Fitting a small helical binder to prophage pi2 protein 02

This site on prophage pi2 protein 02 mixes oily leucines and phenylalanines with charged lysines and exposed loop backbone. A binder has to cover the oily parts while compensating any polar groups it pulls away from water.

The target sequence is: MDKFDKMSQKNPDLAPYIEQLKKAGVSDTFGTKKEVKQLPQVMRENEIISFATSGFVDGDTVLIVITNFRLFFLNNGMIFGKKFTEFPLDKITDLTYSQKLLLANVSFSSGFSRVEVKNINKKDVPILVDKIKLSILKNKSVTADINDTSIADELKKFKELLDLGAITQEEFEIQKSKLLK

The starting binder, 64 residues with two helices, is: MSLEELRERVRRLVEEGIPYVKEEARKYLKREGIELDEDEFDRFIYRFAIELDEELLRELERFQ

Folding the sequences together gives this model.
């Protein structure tokens, strides 16, 4: 029985999120097991995990989670209590990364600040960056509806993302439902 | 350790990355009789990976 199966058995509320992590190809939380256990407390209704990995922000180990709503960092620090930072998708720009032999760094702009996440498993960084970019793109398509873009045009954009494998069938159905209220 | 074995280990380190480091660390800890829980093991691996990457970066900067 793997680590995720054991966590799901001990924490029934965690099971849906463990399934999402497994489906996203996350096999190792690399030092953030405690943060994974806190997902039920921070995840929103209809929020779906696209990917997750571990890294360092300002010297703290964090769980990095990208969803259909946001990018967030979760740190369950033992001395100072829980720490939570989130970035709405429309506030993330200029996303870049650099790789070393074993680890990699990712950075982006959020408002006037530059955010850097260090020491991510380098094999996770291309996946993380791709999922962040795709989530931002999907969010821009929803925002474009505010500018009187036709519902049909937006559904076509989401269908193209689905066909490219950029979103799941579940993610497509959520966006379709929002568009067709 | 032979030169060929060293080359294979370097190849695995470059191509496999952290999974290879974890594999070799588990072998080392078993040989030394050291038991670490999951959090301790992850911290050990993180520290090693950070130090190796920093050492390599310092060596590369010498050529600039």
């Amino acid at each position: 029985m793997d680590k995720f199966d054991k966590m799901s058995q001990k924490n029934p509320d965690l099971a849906p999120y463990i399934e999402q992590l497994k489906k996203a190809g996350v096999s190792d939380t690399f030092g953030t097991k405690k943060e994974v256990k806190q997902l039920p407390q921070v995840m929103r209704e209809n929020e779906i995990i696209s990917f997750a990995t571990s890294g360092f922000v300002d010297g703290d180990t964090v769980l990095i989670v990208i969803t259909n709503f946001r990018l967030f960092f979760l740190n369950n620090g033992m001395i100072f209590g829980k720490k939570f930072t989130e970035f709405p998708l429309d506030k993330i720009t200029d996303l870049t990364y650099s790789q070393k032999l074993l680890l990699a760094n990712v950075s982006f702009s959020s408002g006037f600040s530059r955010v850097e996440v260090k020491n991510i498993n380098k094999k996770d960084v291309p996946i993380l960056v791709d999922k962040i970019k795709l989530s931002i793109l999907k969010n821009k398509s929803v925002t474009a509806d505010i500018n009187d873009t036709s519902i049909a045009d937006e559904l076509k954009k989401f269908k193209e993302l689905l066909d490219l494998g950029a979103i799941t069938q579940e993610e497509f159905e959520i966006q379709k439902s929002k568009l067709l209220k | 350790m032979s030169l060929e074995e060293l080359r294979e280990r370097v190849r695995r380190l470059v191509e496999e990355g952290i999974p290879y480091v974890k594999e070799e660390a588990r072998k080392y800890l078993k040989r030394e009789g050291i038991e670490l829980d999951e959090d301790e093991f992850d911290r050990f691996i993180y520290r090693f990976a950070i130090e190796l990457d920093e050492e390599l970066l310092r060596e590369l900067e010498r050529f600039q």

Every structure and binding outcome here is a computed prediction, with no measurement behind it. Each design applies its edits to the binder that is the best design so far.

Problem: Should we worry that D39→E, in helix 2, might wreck binding?

Solution: Binding is predicted to worsen, so some worry is fair. Binder D39 only grazes target K34, and with glutamate the complex cannot be modelled reliably. The edit keeps the charge and adds one carbon, and so faint a contact does not explain the loss.

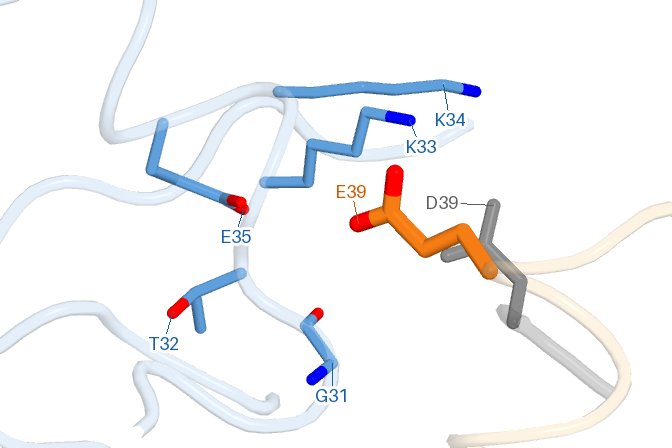
D39→E beside target G31 through E35, with the old side chain gray, the new one orange and target residues blue. In every panel, a dashed line is a polar contact in that particular model; the text counts only contacts that most of the models share.

Problem: Does R47→F, in helix 2, improve affinity for the target?

Solution: No, predicted affinity drops sharply. Binder R47 has no consistent partner on the target, and the variant's placement is uncertain. Trading a charge for an oily ring may suit this position poorly, but the contacts do not show why.

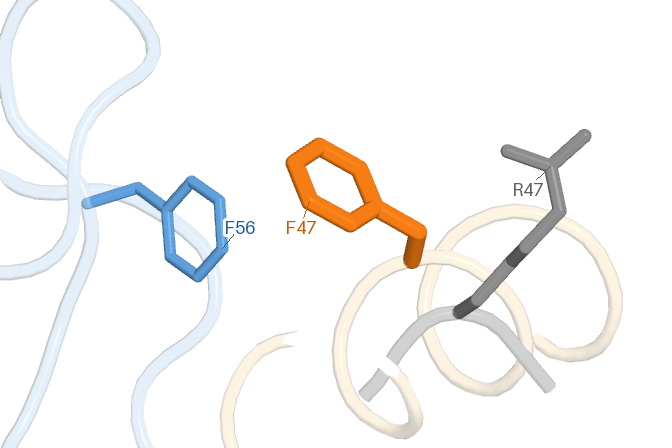
R47→F beside target F56.

Problem: Would D39→E and R47→F together be a gain or a loss?

Solution: A large predicted loss. Each edit is unfavorable alone, and combining them rescues neither, again leaving no dependable model of the complex.

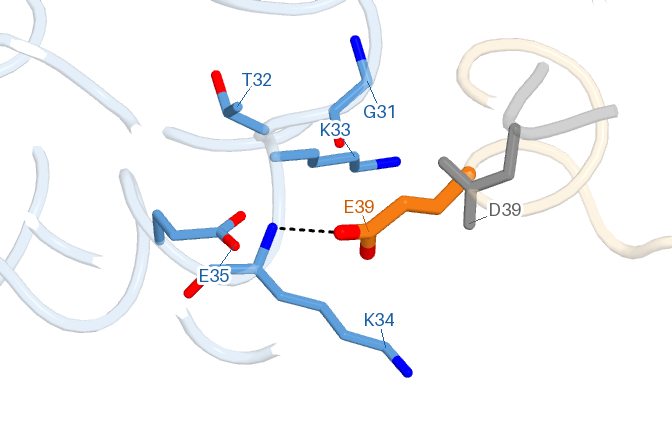
The D39→E edit of this pair, beside target G31 through E35.

Problem: Is D53→E, in helix 2, a threat to binding?

Solution: Yes, binding is predicted to get much worse. Binder D53 rests against target K100, L101 and L102 and hydrogen-bonds to the backbone of L101 through L103. Carboxylates are good partners for a loop's exposed NH groups. The variant has no clear docking position, suggesting that the extra length fits poorly in this design.

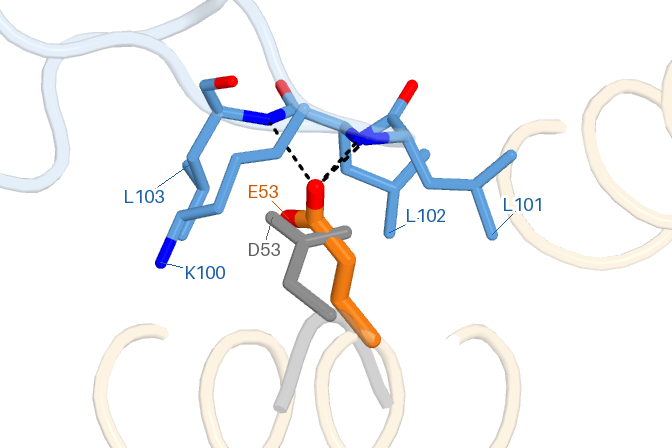
D53→E at the target's K100 through L103.

Problem: Can E16→D, in helix 1, raise affinity?

Solution: No, predicted affinity holds about steady. Binder E16 just brushes target K123, and the shorter aspartate makes no lasting contact. That touch seems to matter little, and the edit is not kept.

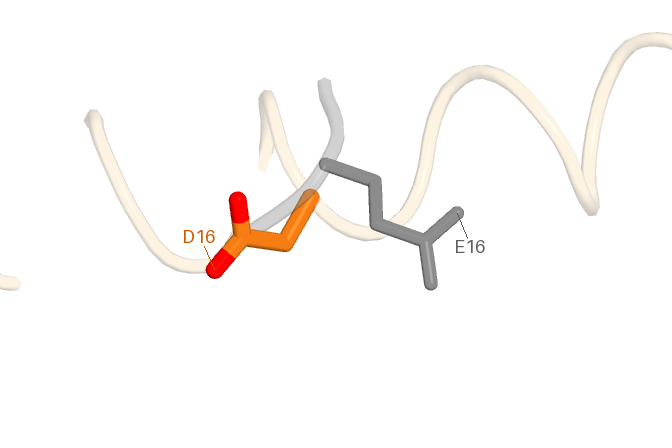
E16→D, with the old binder laid onto the new pose and no target residue close enough to draw.

Problem: Would D53→M help or hurt binding?

Solution: It is predicted to hurt badly. Methionine lacks the carboxylate that binder D53 offers to the backbone of target L101 through L103, which may be why no convincing bound arrangement emerges.

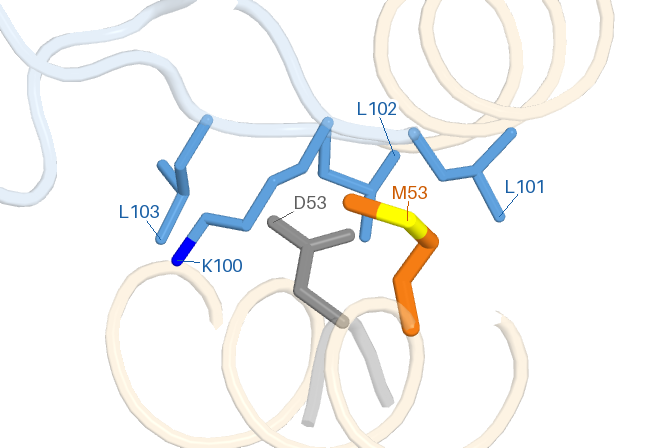
D53→M laid onto the earlier design's pose, beside target K100 through L103.

Problem: Is there reason to fear for binding with D53→F?

Solution: Yes, computed binding is far worse, and the binder's position becomes uncertain. An aromatic ring could in principle pack against the target's leucines, but oily bulk appears to be a poor substitute for the aspartate's hydrogen bonds.

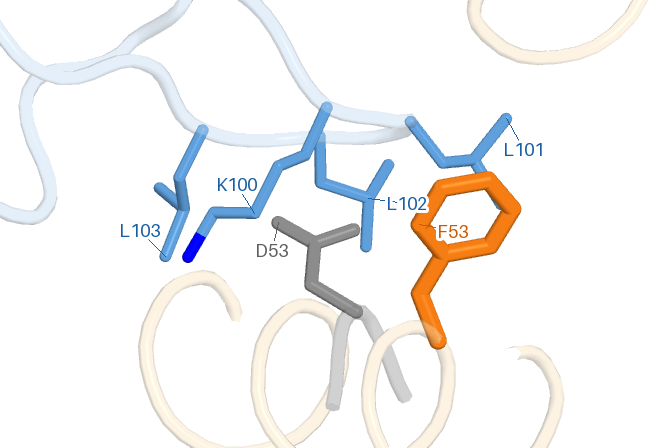
D53→F laid onto the earlier design's pose, beside target K100 through L103.

Problem: Do K22→M, in helix 1, and D53→V together improve affinity?

Solution: No, predicted affinity falls steeply. Binder K22 forms a salt bridge with target D28 and leans on F30. Methionine cannot keep that bridge, and valine cannot keep the hydrogen bonds of binder D53. The complex is too uncertain to inspect, and neither edit can be blamed alone. The starting binder remains the best design so far.

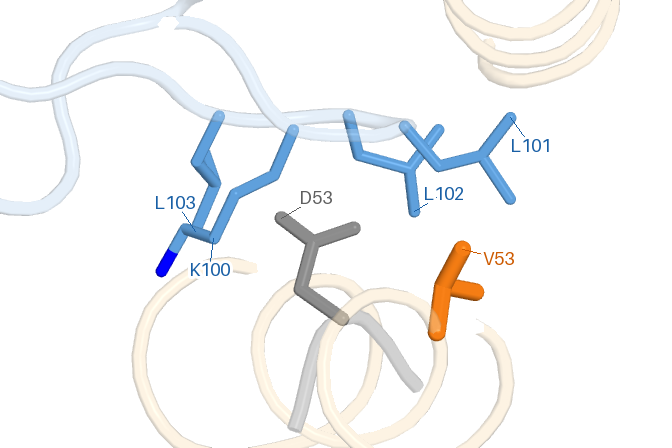
D53→V laid onto the earlier design's pose, beside target K100 through L103.

Problem: Is L57→E, in helix 2, a gain or a loss?

Solution: A large predicted gain, and the edit is carried forward. Binder L57 has no regular target contact, whereas E57 lies against target K100 and hydrogen-bonds to the backbone of L101. Another carboxylate, one helical turn from binder D53, plausibly secures this loop.

The interface also shifts elsewhere. Binder Y46 gains a hydrogen bond to the backbone of target S54 and packs against target T61. Less favorably, binder D53 loses its hydrogen bond to target L103, and binder R7 approaches the similarly charged target K122.

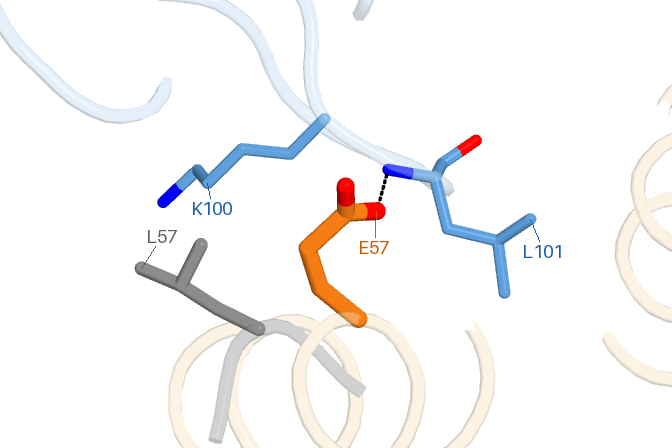
L57→E beside target K100 and L101.

Problem: Should we be concerned about binding with D39→K?

Solution: Yes, it is predicted to worsen greatly. In the best design so far, binder D39 nestles against target G31 through K33 and hydrogen-bonds to the backbone of T32 through K34, despite the nearby negative E35. Lysine leaves no trustworthy model. It cannot accept those bonds, and the target's lysines probably repel it.

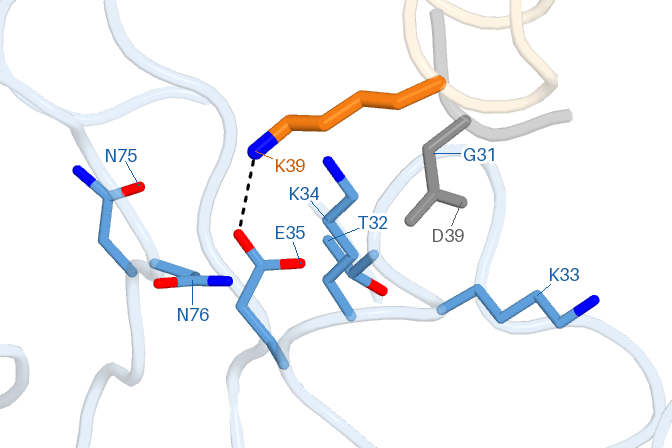
D39→K beside target G31 through E35, N75 and N76.

Problem: Does pairing E38→D with D53→E, both in helix 2, strengthen binding?

Solution: No, predicted affinity drops. Binder E38 packs against target K3 and K33 and forms salt bridges with them, while the shorter D38 keeps only the bridge to K3. Binder E53 retains the aspartate's contacts, including a salt bridge to target K100, and adds a backbone hydrogen bond with L103. Glutamate can therefore fit here, perhaps helped by binder E57. Losing target K33 may be the cost, though the edits are not separated in this design.

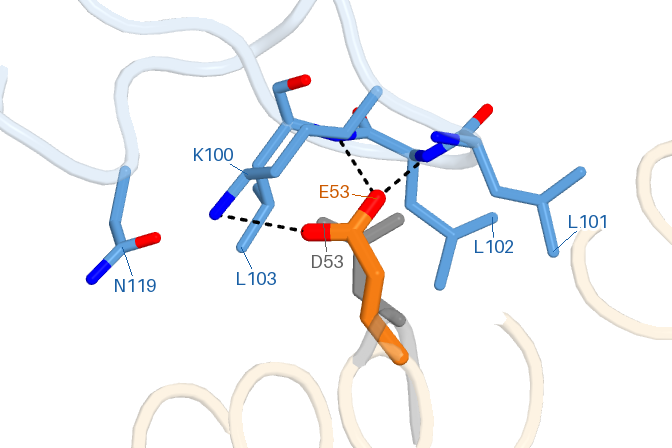
D53→E beside target K100 through L103 and N119.

Problem: Would K22→Q in helix 1 with A49→Y in helix 2 be a gain or a loss?

Solution: A predicted gain, and both edits join L57→E in the best design so far. Before and after, binder position 22 only skims target F30, and position 49 only skims target L102 and L103. The contacts do not explain the improvement, and neither edit can take sole credit.

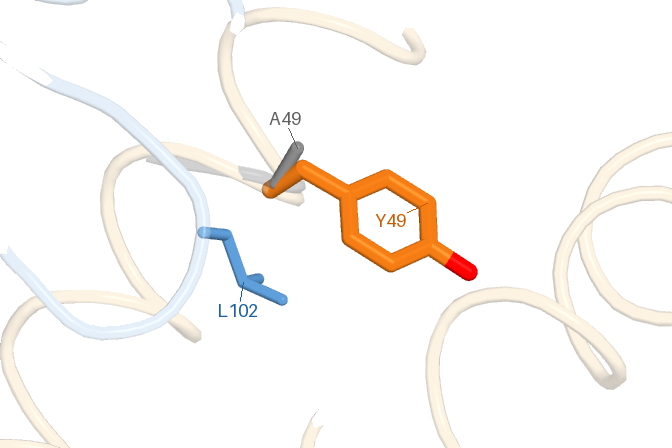
A49→Y beside target L102.

Problem: Might E38→D together with D39→E spoil binding?

Solution: Yes, modelled binding is much worse. Binder position 38 loses its hold on target K3 and K33. Binder E39 touches target K33 and K34 and forms a salt bridge with K37, but gives up the aspartate's backbone hydrogen bonds. Binder D42 picks up backbone bonds to target T32 and K33 while leaving F30, and binder D37 loses its bridge to target K34. Net charge is unchanged, so the placement of the carboxylates seems to be what matters.

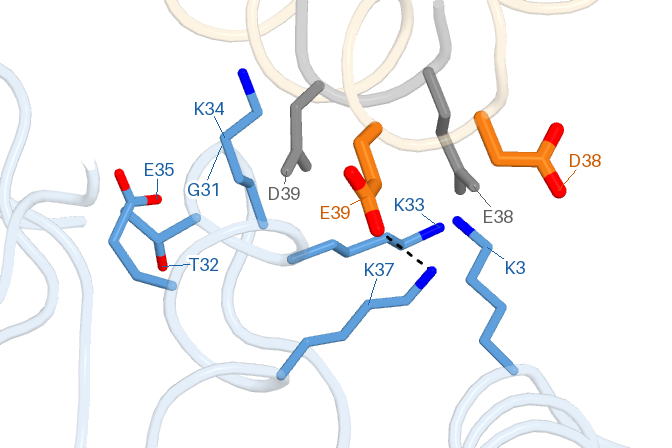
E38→D and D39→E beside target K3, G31 through E35 and K37.

Problem: Does affinity improve with R47→K and D53→N?

Solution: No, it is predicted to drop a long way. Binder R47 now lies against target F56 and hydrogen-bonds to the backbone of G59, and lysine keeps neither contact. Binder N53 preserves the backbone bonds to target L101 and L102 but, being neutral, loses the salt bridge to K100. Either edit or both could be responsible.

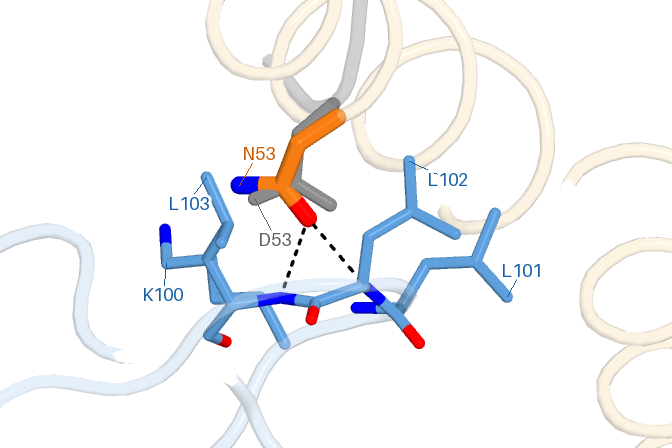
D53→N beside target K100 through L103.

Problem: Would binding gain or lose from D42→K, in helix 2?

Solution: It is predicted to lose. Binder D42 touches target F30 and G31, hydrogen-bonds to the G31 backbone and pairs with K33. Lysine keeps the F30 contact and finds a salt bridge with target D28, but sits near the positive target K3. Binder E38 also lets go of target K33, and binder I45 of target F30. The new bridge apparently cannot repay these losses.

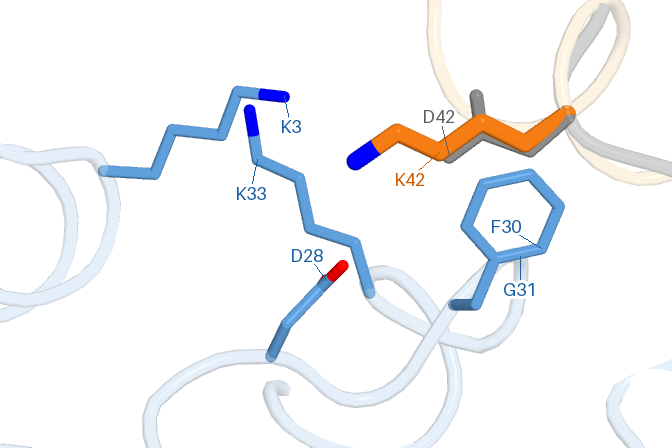
D42→K beside target K3, D28, F30, G31 and K33.

The best design overall carries K22→Q, A49→Y and L57→E. Its interface is modelled with confidence, and it is predicted to bind far better than the start.

Its sequence is: MSLEELRERVRRLVEEGIPYVQEEARKYLKREGIELDEDEFDRFIYRFYIELDEELERELERFQ

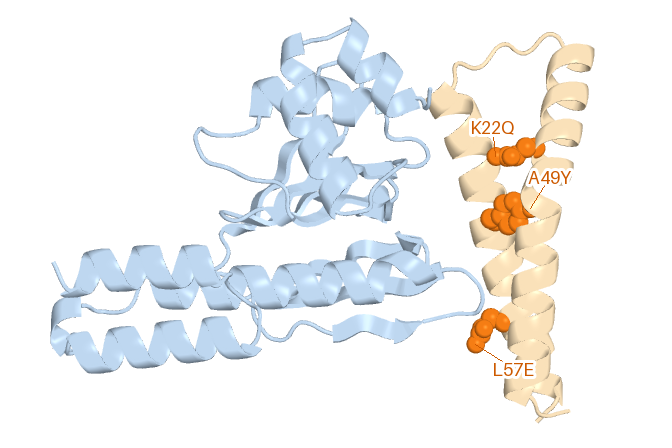
The whole final complex, with the target pale blue, the binder pale orange and side chains that differ from the start as orange spheres.

The predictions favor a binder that presents acidic side chains to two target loops. Binder D53 and E57 meet the backbone and lysine of target K100 through L102, with E57 giving the clearest gain. Binder E38, D39 and D42 serve the loop around target K33, where glutamate at 38 reaches the lysines and the shorter aspartates bond to backbone.

Between these anchors, the model places binder I45, Y46 and I50 over target F30, F56 and L103, with binder R43 and R47 adding backbone hydrogen bonds. Binder V10, V14, L56 and L60 cover target L101 and L102, although no edit probes these oily contacts. Binder Q22 and Y49 are favored as a pair, for unclear reasons.

The predictions argue against lysine at binder positions 39 and 42, oily residues at 53 and phenylalanine at 47. Even swaps between aspartate and glutamate deserve caution, because this target appears to care about reach as well as charge.